Student: The target is the small ribosomal subunit protein uS10 from Borreliella burgdorferi: MIAKDKIRVRLFSFDVKILDQSAESIVKAVQKAKAQIKGPIPLPTKIKKYTVLRSPHVNKKSREQFEMRTHKRLIDILEPTSALMDSLMKLELPAGVEVDIKQ

The starting binder is an antibody Fv: VH: QVQLVQSGAEVKKPGASVKVSCKASGYTFTRAEINWMRQAPGQGLEWMGWIKPASGSTTYADKFQGRVTFTLDTSISTAYMELSRLRSDDTAVYYCARQVKRFNIFLDYWGQGTLVTVSS VL: DVVMTQSPLSLPVTLGQPASISCRSSQSLVDSDGLSRFHWYLQKPGQSPQLLIYLRRWPASGVPDRFSGSGSGTDFTLKISRVEAEDVGVYYCMQQFQPPLTFGQGTKLEIK

The predicted pose of the binder on its target:
């Protein structure tokens, strides 16, 4: 028995504020359509580190490290309807939020 | 409302080139890829390739490699398809269609088509 | 290249009767995450193609519920429960699993 009416939505952003706003928009659309939802679930943050010279005079104590953090959220939508799928395909999210749909 | 409006019909002689425009509106132009298809009279649909407006990157179907060029003018949200060294069997309706990058799924909006007739 | 093969190529149907169109791909269209990148398009006479069913099963906006899609892997089916006059046109399956994007040959649906 395969329970295959599940849609998995992954959200990615460097900016946690717009990421969570986007996740909330999806949750509201799903709740309005009265579909079952799991999440949003935070996934492990991808961290990439850099070392950048802070001043024109190079020495170890003038160096600075920066991090780029890719925040992730997971939303599972159970037994979505065609109306919900249509709403999701038309949903406009802020620039800087990447969205991926998996089945 | 998303809309793709193409340039008008063209009549060309063999050996000439044609440039078809596709003006997009109702969405952020750089967030969707533009695909080009053609359909010869009474025939099925044939994919010619795509262009990514964000980067300018192109992919051409092998059949058209070397004869087709996709370009953009992002300031007016317009994509162009130029087909050179035209032959009579290039007579077709040419379509642009967008592929939504955000969900990266399908060709959801198509232009109205541009008839290109190649005759001697 | 992924070859898409439709059957039948011509489909005369009596108004009010069901219709079924098959499409077979030369390879599986299911990606590693289980998503079938397979779609149905309808080209009505004198019009550009329009999206009918996406991701194997989901109707596009405005598509009547008499249209349904099904299938798995390499075998896909479009069904119309009761054919209406507005359903006349050529139906195309299309794969978006890998470039080049390829279409079936088309199925011309006509009213007898």
């Amino acid at each position: 028995m395969i329970a295959k009416d599940k849609i998995r939505v992954r959200l990615f952003s460097f900016d946690v504020k717009i990421l969570d706003q986007s996740a909330e928009s999806i949750v509201k659309a799903v709740q309005k359509a009265k579909a079952q939802i799991k999440g949003p679930i935070p996934l492990p943050t991808k961290i990439k580190k850099y070392t950048v010279l802070r001043s024109p005079h190079v020495n170890k104590k003038s160096r600075e490290q920066f991090e780029m953090r890719t925040h992730k959220r997971l939303i599972d939508i159970l037994e979505p309807t065609s109306a919900l799928m249509d709403s999701l395909m038309k949903l406009e999210l802020p620039a800087g939020v990447e969205v991926d749909i998996k089945q | 409302q998303v809309q793709l409006v193409q340039s008008g019909a063209e009549v060309k002689k063999p050996g000439a080139s044609v440039k078809v425009s596709c003006k997009a509106s109702g969405y952020t132009f750089t967030r969707a890829e533009i695909n080009w298809m053609r359909q010869a009279p009474g025939q099925g649909l044939e994919w010619m390739g795509w262009i990514k407006p964000a980067s300018g990157s192109t992919t051409y179907a092998d059949k058209f490699q070397g004869r087709v060029t996709f370009t953009l003018d992002t300031s007016i949200s317009t994509a162009y398809m130029e087909l050179s060294r035209l032959r009579s069997d290039d007579t077709a309706v040419y379509y642009c269609a967008r592929q939504v990058k955000r969900f990266n799924i399908f060709l959801d909006y198509w232009g109205q088509g541009t008839l290109v007739t190649v005759s001697s | 290249d992924v070859v898409m093969t439709q059957s039948p190529l011509s489909l005369p149907v009596t108004l009010g009767q069901p219709a079924s169109i098959s499409c077979r791909s030369s390879q599986s269209l299911v990606d590693s995450d289980g998503l079938s990148r397979f779609h149905w398009y309808l080209q009505k006479p004198g019009q550009s193609p329009q999206l009918l069913i996406y991701l194997r099963r989901w109707p596009a906006s405005g598509v009547p519920d008499r249209f349904s899609g099904s299938g798995s892997g390499t075998d896909f089916t479009l069904k119309i429960s009761r054919v209406e006059a507005e359903d006349v046109g050529v139906y195309y399956c299309m794969q978006q699993f890998q470039p080049p994007l390829t279409f079936g040959q088309g199925t011309k649906l006509e009213i007898k």

How does it sit on the target?

Tutor: With each chain numbered sequentially, heavy Phe103 in CDR-H3 rests against a hydrophobic patch of target Leu88, Met89, Val99 and Ile101. Heavy Ile105, heavy Phe106 and light Tyr54 also gather around target Met89. Light CDR-L2 covers the stretch from target Pro80 to Met85, with light Arg57 forming a salt bridge to target Asp5, while light CDR-L1 meets the target's C-terminal end. These structures and every gain or loss in binding are computed predictions, unconfirmed by measurement.

Student: With this design as the current lead, what does light W58N do?

Tutor: Light Trp58 in CDR-L2 lies against target Pro80, Thr81, Ser82 and Met85. The variant is a far poorer predicted binder. It has no reliable pose, but asparagine is probably too small and polar to cover the surface that the indole ring does.

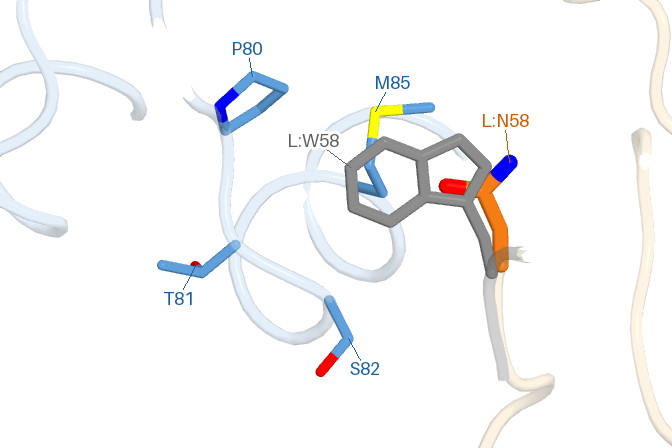
Light W58N is laid onto the earlier pose by target Pro80, Thr81, Ser82 and Met85, with the old side chain gray, the new one orange and target residues blue. Only one of the repeated predictions is pictured each time, with dashes for its possible hydrogen bonds; some don't hold up in repeat predictions, and the text doesn't count them.

Student: And light W58Y?

Tutor: This replaces the same tryptophan, with the same four neighbors. The result is about as good a predicted binder, so the current lead stays. The tyrosine keeps contact with target Met85 and hydrogen bonds to target Asp5, against which light Arg57 now also rests. These gains may offset the smaller ring.

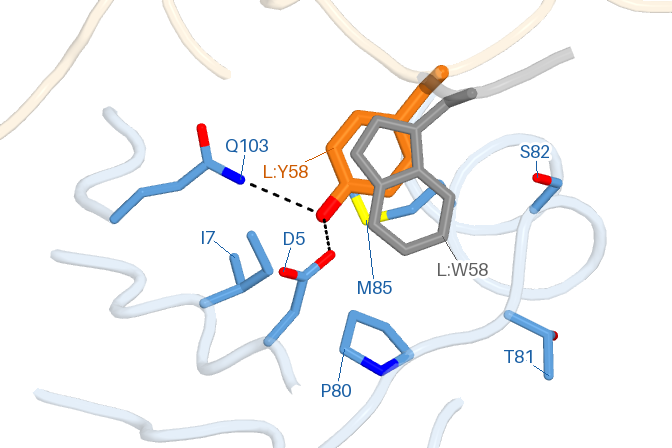
Light W58Y is shown with target Asp5, Pro80, Ser82 and Met85.

Student: What about light S61Y?

Tutor: Light Ser61, at the end of CDR-L2, hydrogen bonds to target Lys90. Tyrosine there makes a poorer predicted binder. Its placement is uncertain, though a bulky ring may not fit where a short hydroxyl side chain does.

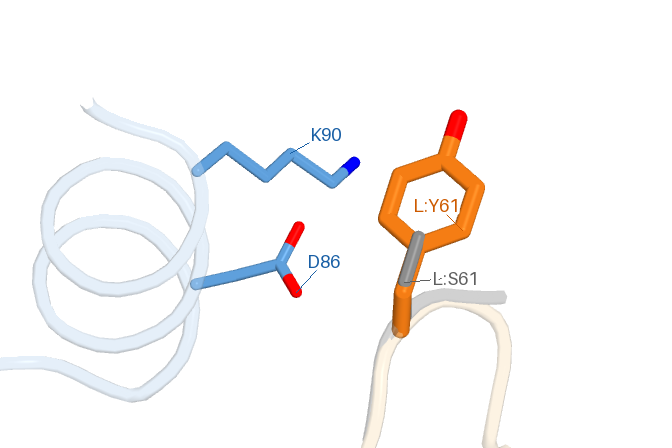
Light S61Y appears beside target Asp86 and Lys90.

Student: How does light W58K+P59T fare?

Tutor: Light Trp58 covers its patch around target Met85, and light Pro59 touches target Ser82. Replacing both gives a much poorer predicted binder, with no dependable pose. Losing the aromatic face or loosening the loop could each hurt, and this pair does not separate them.

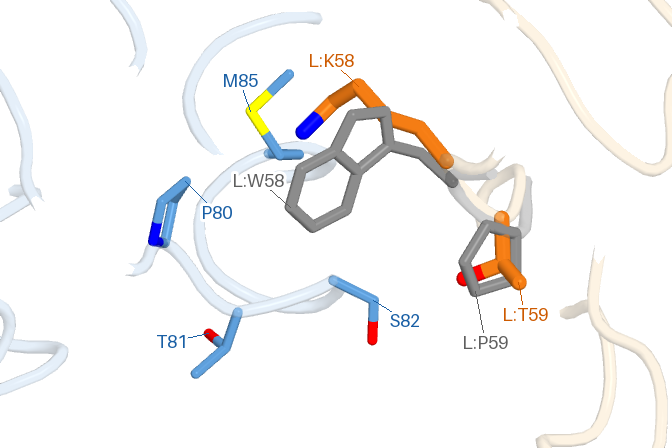
Light W58K+P59T is overlaid on the earlier pose, near target Pro80, Thr81, Ser82 and Met85.

Student: What happens with light L35T?

Tutor: Light Leu35 in CDR-L1 leans on the target's terminal Gln103. This variant is a better predicted binder and becomes the current lead. The threonine hydrogen bonds to the backbone of target Ile101, and light Trp58 gains a hydrogen bond to target Gln103. A small polar side chain plausibly suits the available backbone of this strand.

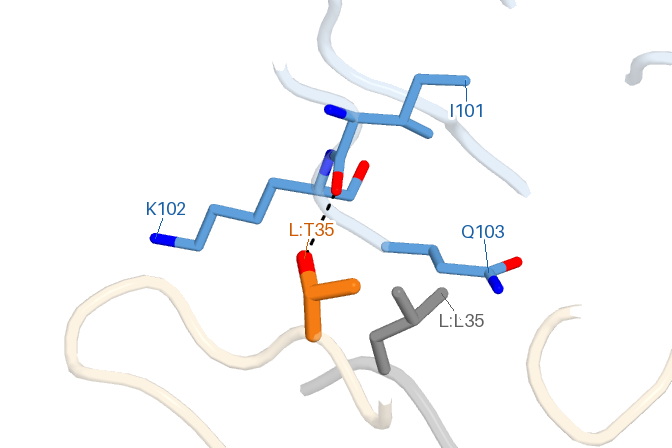
Light L35T is shown with target Ile101, Lys102 and Gln103.

Student: Keeping that threonine, what of light D33P+Y54N?

Tutor: Light Asp33 only grazes target Lys102, while light Tyr54, a framework residue, presses against target Met85 and Met89. The pair is a far poorer predicted binder and cannot be placed with confidence. Proline may distort CDR-L1, and asparagine lacks a ring to lay against the methionines; either could be responsible.

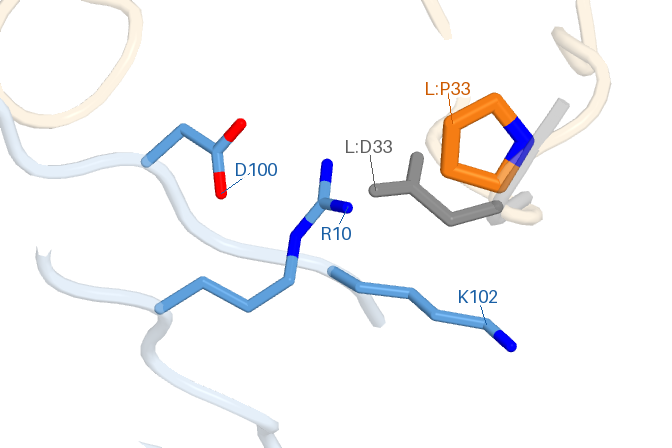
Light D33P is drawn near target Arg10, Asp100 and Lys102.

Student: And light D33G+W58Y?

Tutor: Light Asp33 again just brushes target Lys102, and light Trp58 has its patch plus the bond to target Gln103. This too is a far poorer predicted binder, lacking a trustworthy pose. Glycine might make the loop too flexible, but the tyrosine was tolerated only before that bond existed, so neither can be singled out.

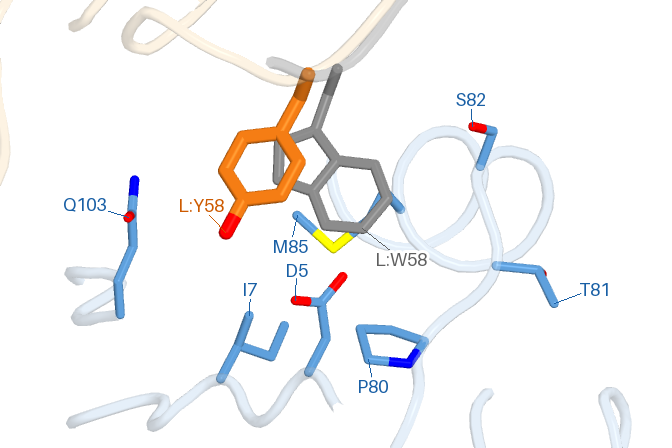
Light W58Y is shown among target Asp5, Ser82, Met85 and Gln103.

Student: What does light Y54H do?

Tutor: It replaces the ring lying against target Met85 and Met89, and the result is a much poorer predicted binder. No convincing pose emerges. Methionines pair well with aromatic faces, and histidine is probably too small and polar to stand in for tyrosine.

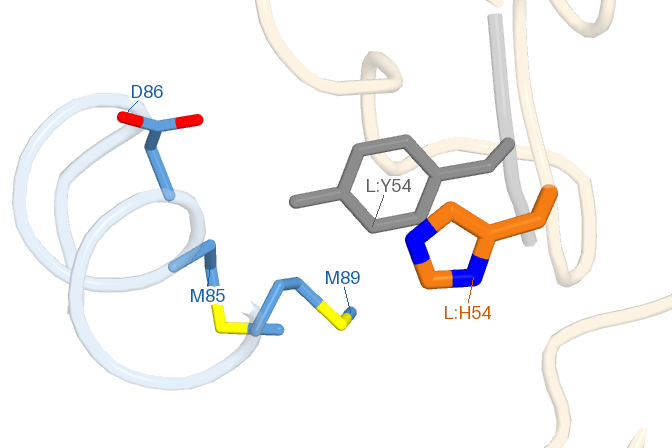
Light Y54H appears with target Met85, Asp86 and Met89.

Student: How about light W58I?

Tutor: Light Trp58 spans target Pro80, Thr81, Ser82 and Met85 and bonds to target Gln103. With isoleucine the design is a poorer predicted binder. The new side chain touches target Ile7 and Met85, and the pose shifts. Among other changes, heavy Phe103 gains a backbone hydrogen bond with target Val99, but heavy Arg31 and light Thr35 lose their hydrogen bonds, and light Tyr54 leaves target Met89. Hydrophobicity alone seems unable to replace a broad, flat ring.

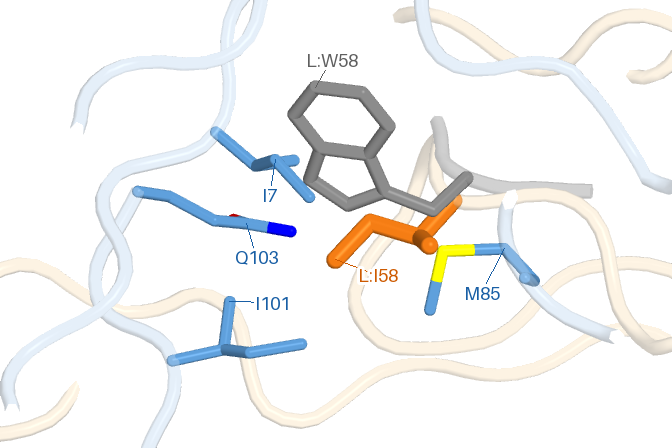
Light W58I is shown with the old binder laid onto the new pose, by target Ile7, Met85, Ile101 and Gln103.

Student: What does heavy R102P do?

Tutor: Heavy Arg102 in CDR-H3 lies along target Leu93 and Val99. Proline gives a better predicted binder, which becomes the current lead. It touches target Leu93, while light Thr35 trades its bond to target Ile101 for a backbone-to-backbone one with target Gln103. The contacts alone do not explain the gain; proline may stiffen the loop and remove a charge from hydrophobic surroundings.

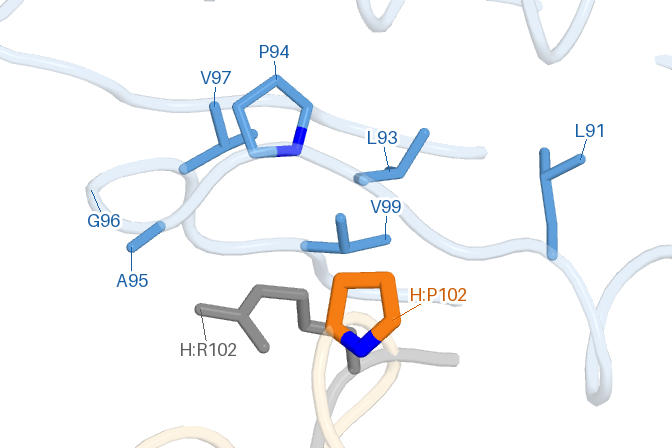
Heavy R102P is drawn with target Leu91, Leu93, Pro94 and Val99.

Student: With that proline carried forward, what about heavy R31L + light W58Y?

Tutor: Heavy Arg31 in CDR-H1 hydrogen bonds to the backbone of target Leu93 and touches target Pro94. Light Trp58 now reaches target Ile7 as well as its earlier partners. The combination is a poorer predicted binder. The leucine merely skims target Ala95, and the tyrosine keeps only target Ile7 and Met85, although light Thr35 adds contact with target Gln103. Thinner contact at either site could account for the loss.

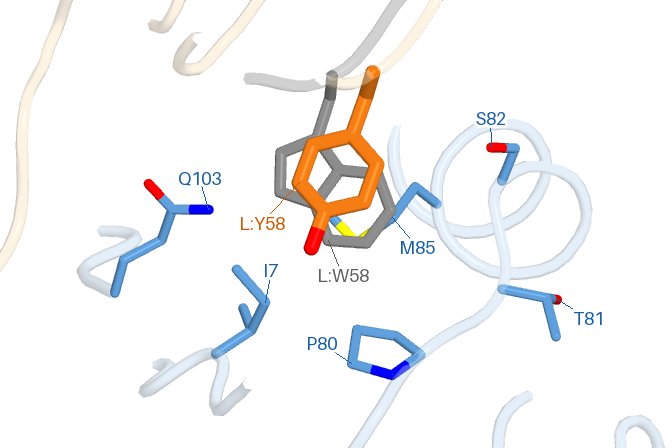
Light W58Y appears with target Ile7, Pro80, Met85 and Gln103.

Student: What if light T35L restores the original leucine?

Tutor: Light Thr35 currently pairs its backbone with that of target Gln103. Reverting yields a poorer predicted binder. The leucine touches target Ile101 and Gln103, but salt bridges from light Asp31 to target Lys102 and from light Arg37 to target Asp100 disappear, as does the contact of light Leu55 with target Ile101. In this design, the larger side chain may displace its neighbors.

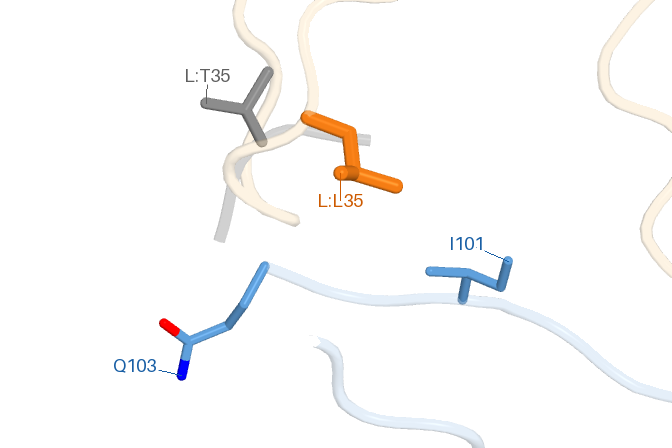
Light T35L is shown beside target Ile101 and Gln103.

Student: And light L55N?

Tutor: Light Leu55 in CDR-L2 sits against target Ile101, and its backbone hydrogen bonds to target Gln103. The variant is a far poorer predicted binder, with no credible pose. Asparagine could still offer that backbone, so the loss of a hydrophobic side chain is the likelier cause.

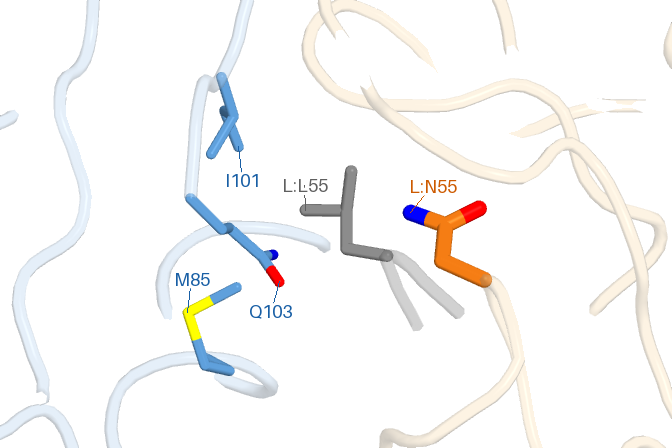
Light L55N is drawn with target Met85, Ile101 and Gln103.

Student: What does heavy R31L do alone?

Tutor: It replaces the arginine that meets target Leu93 and Pro94. This is a comparable predicted binder, and the current lead stands. The leucine finds target Glu92, while light Thr35 loses its backbone bond and light Leu55 its contact with target Ile101. The arginine thus seems dispensable, which suggests that light W58Y carries a cost in the earlier pairing, at least alongside this leucine.

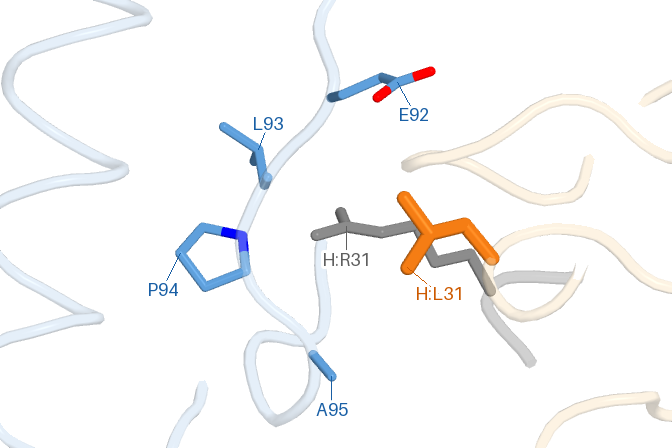
Heavy R31L appears near target Glu92, Leu93, Pro94 and Ala95.

Student: How does heavy V100S + light T35L fare?

Tutor: Heavy Val100 in CDR-H3 scarcely reaches target Met89, and light Thr35 has its backbone bond with target Gln103. Together the replacements make a better predicted binder, now the current lead. The serine has no consistent target contact, and the leucine rests on target Ile101. The salt bridges and light Leu55 contact lost with light T35L alone are lost again. However, heavy Phe103 gains contact with target Asp100, light Asp33 pairs backbones with target Gln103, and light Ser61 bonds to target Lys90. Since the leucine alone is unfavorable, the serine appears to make the difference, perhaps indirectly through the shape of CDR-H3.

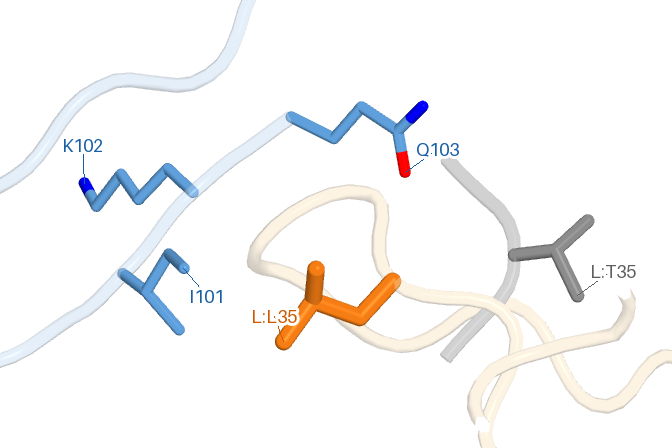
Light T35L is shown with the old binder laid onto the new pose, by target Ile101, Lys102 and Gln103.

Student: Which design is best overall?

Tutor: The one carrying heavy V100S+R102P, with light Leu35 back as it began. It is a far better predicted binder than the start, with a confidently modelled interface: VH: QVQLVQSGAEVKKPGASVKVSCKASGYTFTRAEINWMRQAPGQGLEWMGWIKPASGSTTYADKFQGRVTFTLDTSISTAYMELSRLRSDDTAVYYCARQSKPFNIFLDYWGQGTLVTVSS VL: DVVMTQSPLSLPVTLGQPASISCRSSQSLVDSDGLSRFHWYLQKPGQSPQLLIYLRRWPASGVPDRFSGSGSGTDFTLKISRVEAEDVGVYYCMQQFQPPLTFGQGTKLEIK

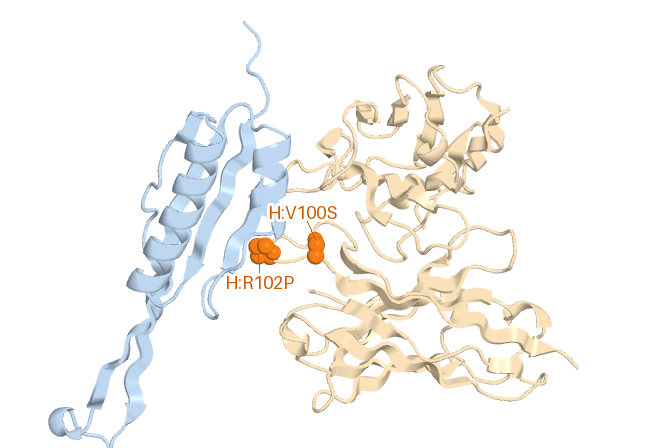
The whole final complex shows the target in pale blue, the binder in pale orange and the side chains changed by heavy V100S+R102P as orange spheres.

Student: So what does this target want from a binder?

Tutor: The predictions favor hydrophobic and aromatic cover over target Met85, Met89, Val99 and Ile101. Heavy Phe103, Ile105 and Phe106 supply much of it, though no variant tests them. On the light chain, the preferences are tyrosine at 54, leucine at 55, a small serine at 61 and a broad ring at 58, where tryptophan is safest and tyrosine matches it only in the starting design. Around the rim, light Arg57 pairs with target Asp5, and light Asp33 meets the target's C-terminus.

In the heavy chain, the predictions favor proline at 102 and, alongside light Leu35, serine at 100, while position 31 accepts arginine or leucine. Light 35 can hold threonine or leucine, best judged together with CDR-H3. They disfavor smaller polar residues at light 54, 55 and 58, isoleucine at light 58 and a bulky ring at light 61. Proline and glycine at light 33 also deserve caution, though each appears only in a pair.